# Mutating a nanobody against a bacterial KTSC domain-containing protein

The target, a bacterial KTSC domain-containing protein: MQRRHTDVYVSRSERYAIGIEEVGGSFYVSFPVSNSLCDYEEFYTITAAQFAAFRANPAAALPFVNACRRHEHDDLLVYPPGSQRGIPS

The starting binder, a 125-residue nanobody: EVQLVESGGGVVQPGGSLRLSCAASGFTLSDNIMYWYRQAAGIERELIAYIDFFDFKLYVDSVKGRFTISRDNSENTMYLQMNSLRAEDTGLYYCARYDLANADKPILGLDDLHWGQGTLVTVSS

Modelled complex:
């Protein structure tokens, strides 16, 4: 069974989402990335405290999202990057 | 002594309604993140609904408009009102808790939650 993600908030202008992972109950931030083959999303596990704060004020998530885009939080990736890791789009 | 006890399951015909209860002891329900999950035969547990300490509620698409999560803080009890039940709603329904003492830690999987024993819902004619 493919795991599902439920977005609670989506920023179209800043191109990221915050949500909950339906099987394990964990919280995430995600954003689209592209490589030469496809577009996909990178998902980063966040804490319950981060989820509550970002849900209440989504703009507060942007510094964290941008740090993720700079590969500063690869330890939080839900799916490890492959050899063809996409570039934030 | 954390305990979660589900009740209210039973056999119901399609289109019917049931109300599930999750009685909590050993912690204050409203200070925690609470979930309803269900498990059909041969399938992993799946999230149905979520309620947190700010009374923010979330439902998966398959139950939106039919199920309502709520709580009664004076009774330390969470509820799931299930209307317009379908055969695919059959399964074992669990409540689960994530302890806010761990709010600065990521949830890594189902074992990070505290689970009740489950209550069986069968939707069949």
């Amino acid at each position: 069974m493919q795991r599902r993600h439920t977005d609670v908030y989506v920023s179209r202008s800043e191109r990221y989402a915050i949500g909950i992972e339906e099987v394990g109950g964990s919280f995430y931030v995600s954003f689209p990335v592209s490589n030469s083959l496809c577009d996909y999303e990178e998902f980063y596990t966040i804490t319950a405290a981060q989820f509550a704060a970002f849900r209440a004020n989504p703009a507060a998530a942007l510094p964290f999202v941008n740090a993720c885009r700079r590969h500063e939080h690869d330890d939080l990736l839900v799916y490890p990057p492959g050899s063809q890791r996409g570039i934030p789009s | 002594e954390v305990q979660l006890v589900e009740s209210g399951g039973g056999v119901v015909q399609p289109g019917g309604s049931l109300r599930l209860s999750c009685a909590a002891s050993g912690f204050t329900l409203s200070d925690n993140i609470m979930y309803w999950y269900r498990q059909a035969a041969g399938i992993e547990r799946e999230l149905i609904a979520y309620i947190d300490f700010f009374d923010f509620k979330l439902y998966v698409d398959s139950v939106k408009g039919r199920f309502t999560i709520s709580r009664d803080n004076s009774e330390n009890t969470m509820y799931l009102q299930m209307n317009s039940l379908r055969a695919e709603d059959t399964g074992l329904y669990y409540c689960a808790r994530y302890d806010l003492a761990n709010a600065d830690k990521p949830i890594l999987g189902l074992d990070d939650l505290h689970w009740g024993q489950g209550t069986l819902v069968t939707v069949s004619s």

Residues are numbered sequentially along each chain rather than by an antibody scheme, and belong to the nanobody unless marked as the target's.

The site centered on target strands carrying Thr6, Val8, Ile20 and Phe27, flanked by a loop at Glu22 to Gly24 and a helix carrying Ala48 to Arg55. Of the nanobody's three variable loops, CDR1 met target Gly25 and Phe27, CDR2 lay across the strands and helix, and CDR3 reached both the Gly25 region and the start of the helix. The framework also took part: Leu47 formed a backbone hydrogen bond with target Glu22, and Glu46 a salt bridge with target Arg4.

All structures and outcomes here came from comparing computer predictions, and none was measured. Each mutant was built on and compared with the baseline, the best design up to that point.

## A103M/L110K

Both mutations lay in CDR3. Ala103 had hydrogen-bonded through its backbone to target Thr47, Ala48 and Ala49, while Leu110 had rested on target Gly24. Relative to the starting design, predicted binding improved, and this mutant became the baseline.

Met103 kept the backbone bonds to target Ala48 and Ala49 and added packing against both, whereas Lys110 found no steady partner. Elsewhere, Tyr37, Glu44 and Tyr98 gained contacts, and Ile33 and Ile107 lost some. Methionine's long nonpolar side chain plausibly suited the two alanines, but neither mutation can be credited alone.

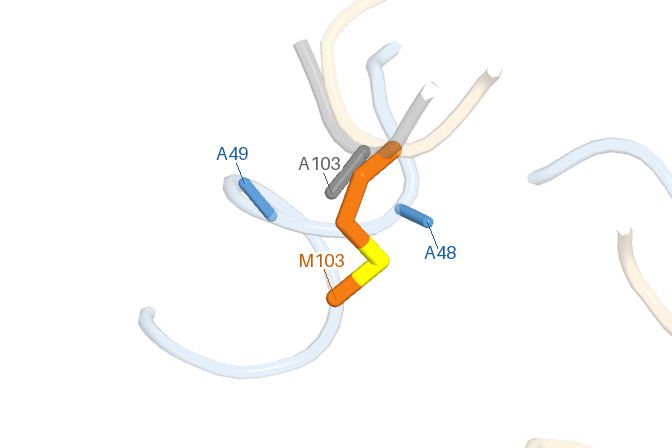
A103M beside target Ala48 and Ala49, with the old side chain gray, the new one orange and target residues blue. These views use one predicted model apiece and draw its polar contacts as dashes; the discussion ignores those that don't recur across predictions.

## I107L

In this baseline, Ile107 of CDR3 only grazed target Thr45 and Asp75. In the model, I107L seemed to leave complex formation about the same, and isoleucine was retained.

Leu107 likewise just brushed target Thr45. The two side chains share their size and hydrophobicity, so the position apparently tolerated a change in branching.

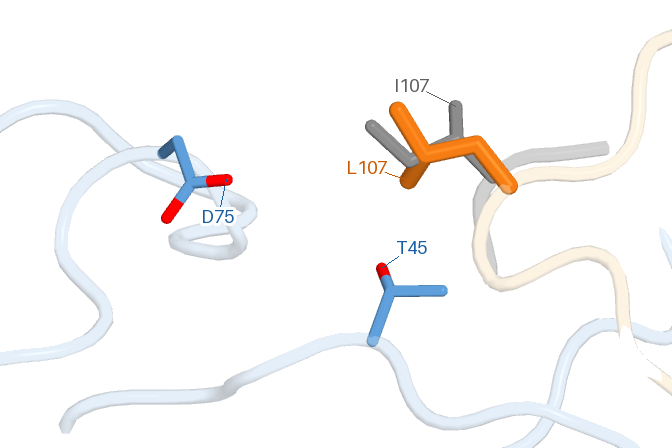
I107L with target Thr45 and Asp75.

## M103S/I107P

This pair replaced Met103, which lay against target Ala48 and Ala49, and the lightly engaged Ile107. Introducing it was predicted to lower binding, so the baseline stood.

The mutant could not be placed reliably on the target, leaving no contacts to interpret. Serine offers less nonpolar surface than methionine, and proline restricts the backbone, so either could have unsettled CDR3.

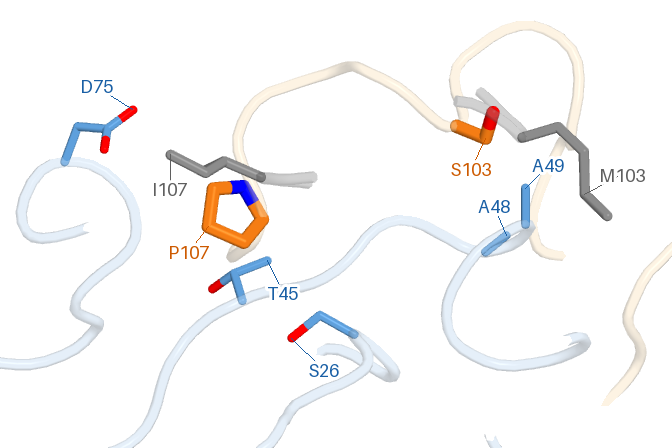
M103S/I107P with target Ser26, Thr45, Ala48, Ala49 and Asp75.

## L58W/K105Y

Leu58 in CDR2 had packed against target Thr6 and Val8, and Lys105 in CDR3 had skimmed target Thr47. With both made aromatic, predicted binding deteriorated sharply, and the pair was dropped.

No dependable bound arrangement emerged. Tryptophan may have been too bulky for leucine's place on the strand, although a cost from Tyr105 could not be excluded.

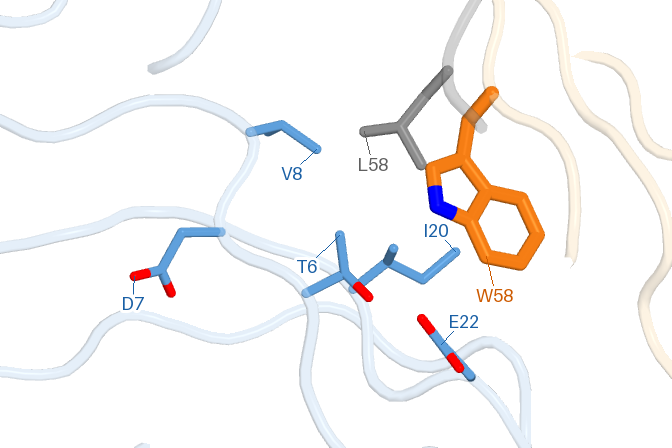
L58W with target Thr6, Asp7, Val8, Ile20 and Glu22.

## Y98W

Tyr98 in CDR3 had leaned on target Phe27 and Ala48. Relative to the baseline, Y98W seemed to favor complex formation in the model, and it was carried forward.

Trp98 itself made only glancing contact with target Ala48. However, Ile33 regained target Phe27 and Ile107 regained target Gly25 and Ser26, while Pro106 and Leu108 lost packing. The larger ring may have helped indirectly by positioning its neighbors, which shows why contacts away from a mutation deserve attention.

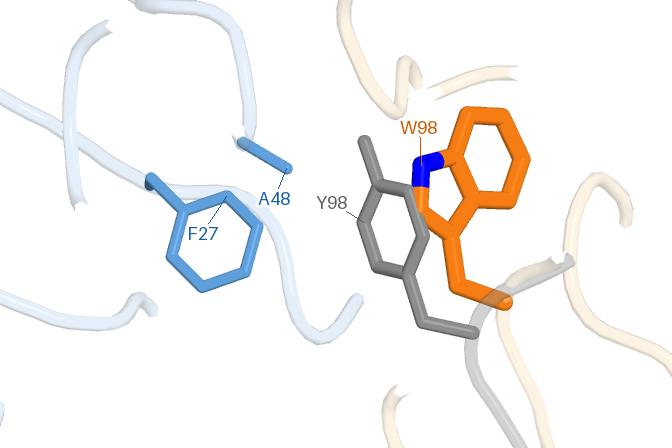
Y98W with target Phe27 and Ala48.

## I107S

Ile107 now lay along target Gly25, Ser26 and Phe27. Introducing I107S was predicted to lower binding, and the mutation was not kept.

Ser107 traded that packing for a backbone hydrogen bond to target Thr45, and nearby CDR3 residues picked up contacts. These gains apparently did not repay the loss of a hydrophobic side chain covering the strand.

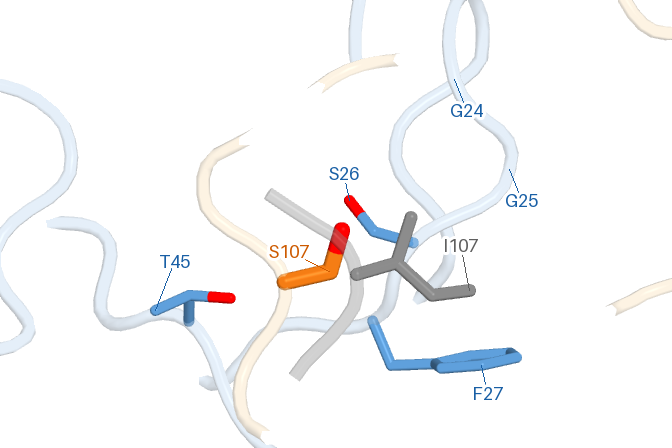
I107S with target Gly24 to Phe27 and Thr45.

## I107Y

The same isoleucine, over target Gly25 to Phe27, was changed to tyrosine. Predicted binding deteriorated greatly, and the baseline was unchanged.

The model gave no trustworthy placement for this mutant. A long, rigid ring may not have fitted where a compact side chain had sat close to the target backbone.

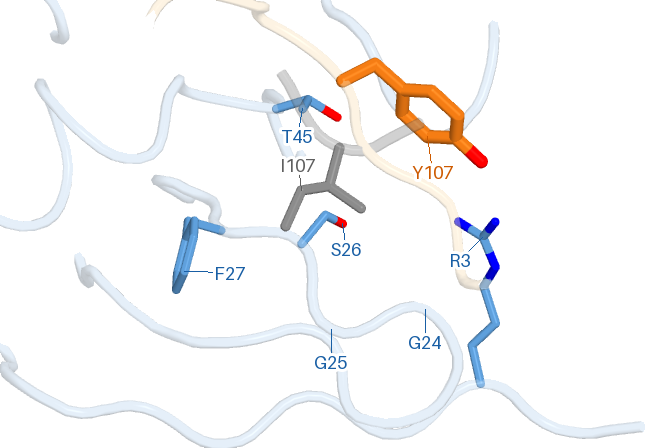
I107Y with target Arg3, Gly24 to Phe27 and Thr45.

## L58F

Leu58, resting on target Thr6 and Val8, was now mutated alone. L58F seemed to disfavor complex formation in the prediction, so leucine stayed.

Phe58 touched the same target residues, so the contacts did not explain the decline. A flat ring may simply have matched this surface less well than a branched side chain.

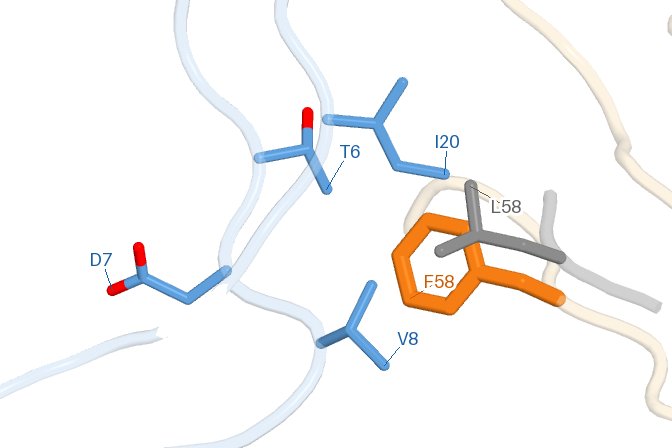
L58F with target Thr6, Asp7, Val8 and Ile20.

## W98R

Trp98 had only a marginal contact with target Ala48. Introducing W98R was predicted to lower binding severely, and tryptophan was retained.

The complex could not be modelled with confidence. Since both tyrosine and tryptophan had supported an interface, this position probably needed an aromatic ring to organize its surroundings, a role poorly suited to flexible, charged arginine.

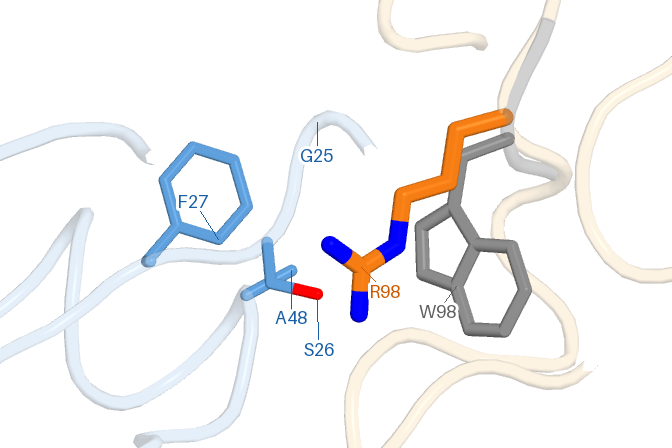
W98R with target Gly25, Ser26, Phe27 and Ala48.

## L58H/M103D

Two nonpolar residues became polar: Leu58, on target Thr6 and Val8, and Met103, on target Ala48 and Ala49. Relative to the baseline, predicted binding deteriorated, and neither mutation was adopted.

His58 shifted to target Ile20 and hydrogen-bonded to target Glu22. Asp103 packed against target Thr47 and Ala48 and bonded to the backbone of target Ala48 and Ala49, as aspartate often does at the start of a helix. Other contacts were reshuffled, with losses at Ile33 and Tyr37. Polar groups must shed water to enter an interface, and the new bonds may not have covered that cost, though the two mutations' shares were unknown.

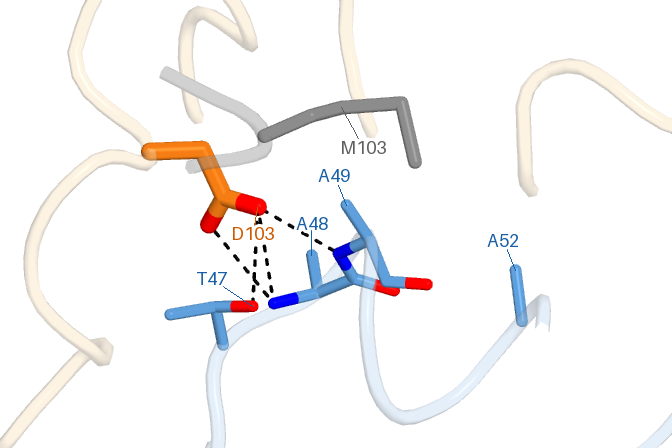
M103D with target Thr47, Ala48, Ala49 and Ala52.

## P106T

Pro106 in CDR3 lightly brushed target Thr45, Ile46 and Thr47. In the model, P106T seemed to disfavor complex formation strongly, and it was set aside.

No reliable binding geometry was found. Proline's ring limits backbone rotation, so its value probably lay in shaping the loop between Met103 and Ile107.

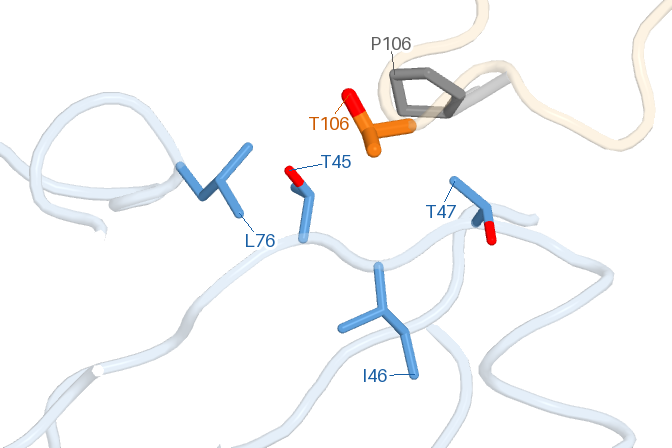
P106T with target Thr45, Ile46, Thr47 and Leu76.

## Y50W

Tyr50 in CDR2 sat on target Ile20 and Phe27, at the hydrophobic center of the site. Introducing Y50W was predicted to lower binding greatly, so tyrosine remained.

The mutant's position on the target was uncertain. Tryptophan's double ring may have been too wide for this space, or tyrosine's hydroxyl may have mattered.

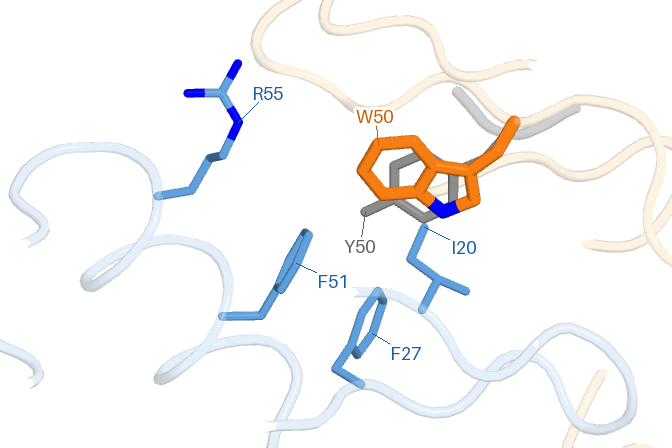
Y50W with target Ile20, Phe27, Phe51 and Arg55.

## G109P

Gly109 in CDR3 just reached target Gly24. With proline in its place, predicted binding deteriorated steeply, and the baseline held.

The prediction did not settle on a credible complex. Glycine can adopt backbone angles that proline cannot, so the loop may have lost a turn it needed.

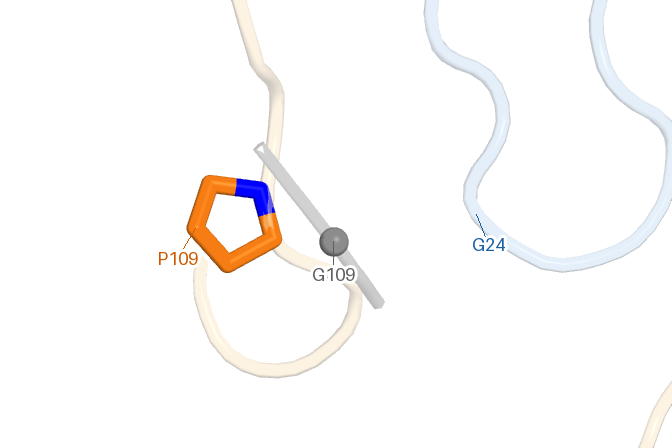
G109P with target Gly24.

## I33F

Ile33 in CDR1 had packed against target Phe27. Relative to the baseline, I33F seemed to favor the modelled complex, and this mutant became the new baseline.

Phe33 rested on target Ala48 instead, a packing contact that Met103 gave up, and Phe54 gained contact with target Ala52. The longer aromatic side chain plausibly seated the nanobody better against the helix, whose small alanines leave room for a ring.

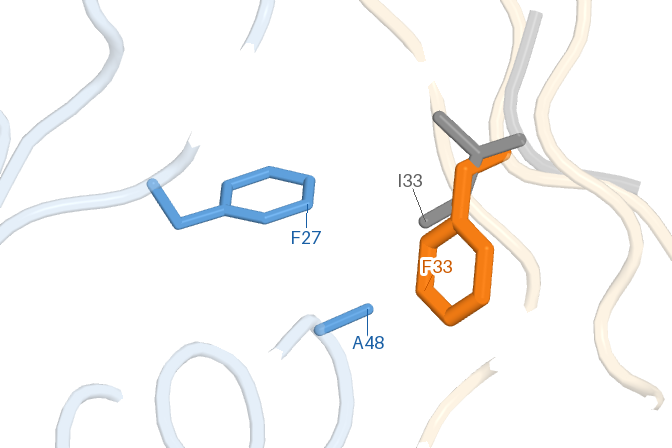
I33F with target Phe27 and Ala48.

## F33L

Phe33, now on target Ala48, was changed to leucine. Introducing F33L was predicted to lower binding, and phenylalanine was kept.

Leu33 returned to target Phe27, Met103 resumed packing on target Ala48, and Phe54 lost target Ala52. Both aliphatic residues thus gave a similar arrangement, supporting the inference that the ring's reach toward the helix mattered.

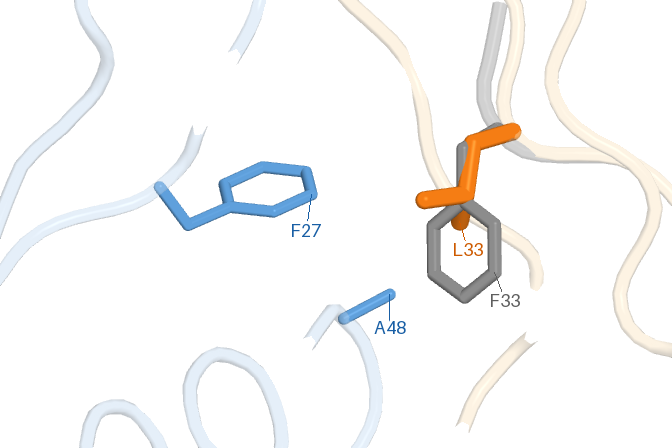
F33L with target Phe27 and Ala48.

## Y50K/D104L

Tyr50 now contacted target Ile20, Phe27 and Phe51, while Asp104 in CDR3 grazed target Thr47 and Ala49. With this pair, predicted binding fell far below the baseline, and both mutations were discarded.

There was no convincing pose to inspect. A lysine charge against that hydrophobic patch was a likely liability, but D104L was never tested separately.

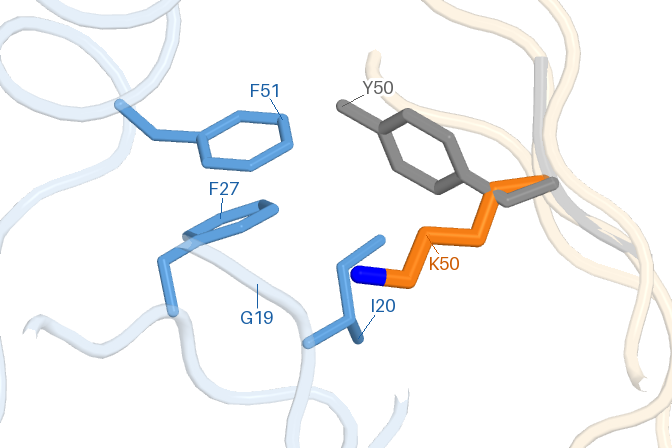
Y50K, laid onto the baseline's pose, with target Gly19, Ile20, Phe27 and Phe51.

## Y50L/F54W

Both mutations fell in CDR2, where Tyr50 covered target Ile20, Phe27 and Phe51 and Phe54 met target Ala52. The pair seemed to disfavor complex formation strongly in the model and was not carried forward.

Leu50 scarcely reached target Ile20 and Phe27, and Trp54 only skimmed target Ala52, Arg55 and Ala56. Phe33 and Met103 gained packing, while Tyr35 and Leu58 lost some. Leucine was probably too short to fill tyrosine's place, although Trp54 may have contributed to the loss.

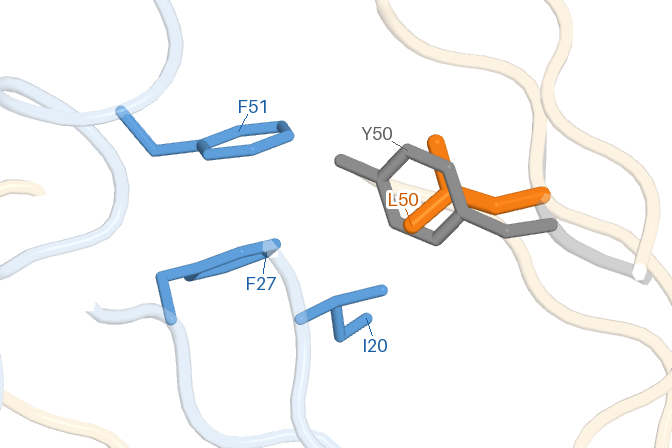
Y50L with target Ile20, Phe27 and Phe51.

## L58F/P106L

Leu58 lay against target Thr6, Val8 and Ile20, and Pro106 made faint contact with target Thr45 and Thr47. Introducing L58F/P106L was predicted to lower binding sharply, leaving the baseline in place.

New contacts could not be assigned reliably. L58F alone had carried a smaller penalty in an earlier baseline, so the result was consistent with an added cost for losing the proline, as P106T had suggested.

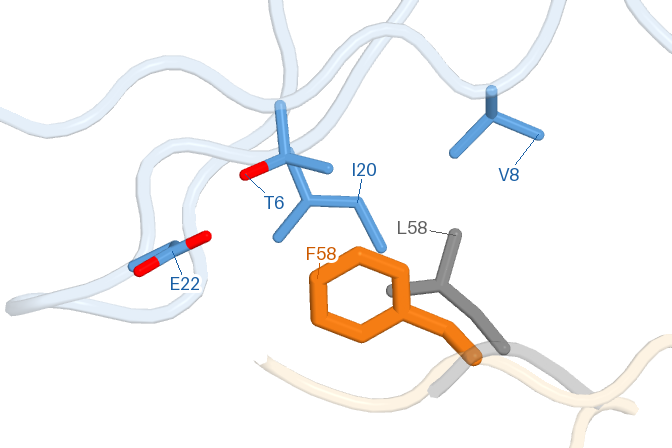
L58F with target Thr6, Val8, Ile20 and Glu22.

## I107N

Ile107 still covered target Gly25, Ser26 and Phe27. With asparagine there, predicted binding deteriorated greatly, and isoleucine stayed.

The bound arrangement was left unresolved. Asparagine is near isoleucine in size but polar, which suggested, together with the serine mutant, that this position needed hydrophobicity as well as fit.

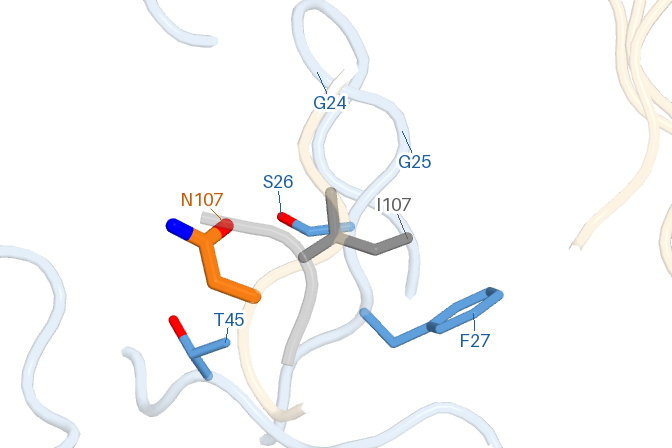
I107N with target Gly24 to Phe27 and Thr45.

## The resulting design and what the target wants

The best design carried I33F/Y98W/A103M/L110K: EVQLVESGGGVVQPGGSLRLSCAASGFTLSDNFMYWYRQAAGIERELIAYIDFFDFKLYVDSVKGRFTISRDNSENTMYLQMNSLRAEDTGLYYCARWDLANMDKPILGKDDLHWGQGTLVTVSS

Its predicted binding was far better than the starting design's, although its interface was modelled with only moderate confidence.

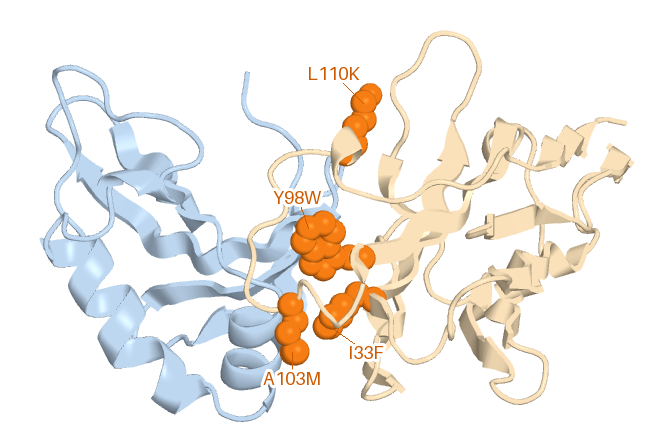
The whole complex, with the target pale blue, the nanobody pale orange and the I33F/Y98W/A103M/L110K side chains as orange spheres.

The predictions favor closely fitted, largely nonpolar side chains across the target's strands. That means tyrosine at 50 over target Ile20, Phe27 and Phe51, leucine at 58 over target Thr6, Val8 and Ile20, and a medium aliphatic residue at 107 along target Gly25 to Phe27. Toward the helix, they favor phenylalanine at 33 and tryptophan at 98, the latter probably as a support. Methionine at 103 combines packing with backbone hydrogen bonds, though its predicted benefit appeared only together with L110K. Tyr35, Tyr37, Glu46 and Leu47 supply polar links to the target but were never varied.

The predictions argue against larger rings at 50 and 58, polar or aromatic residues at 107, arginine at 98, and aliphatic residues at 33. Nonaromatic residues at 50 and small polar ones at 103 also fared poorly, though only paired mutations tested them. Finally, the predictions favor keeping Pro106 and Gly109, which hardly contact the target but probably give CDR3 the shape it needs.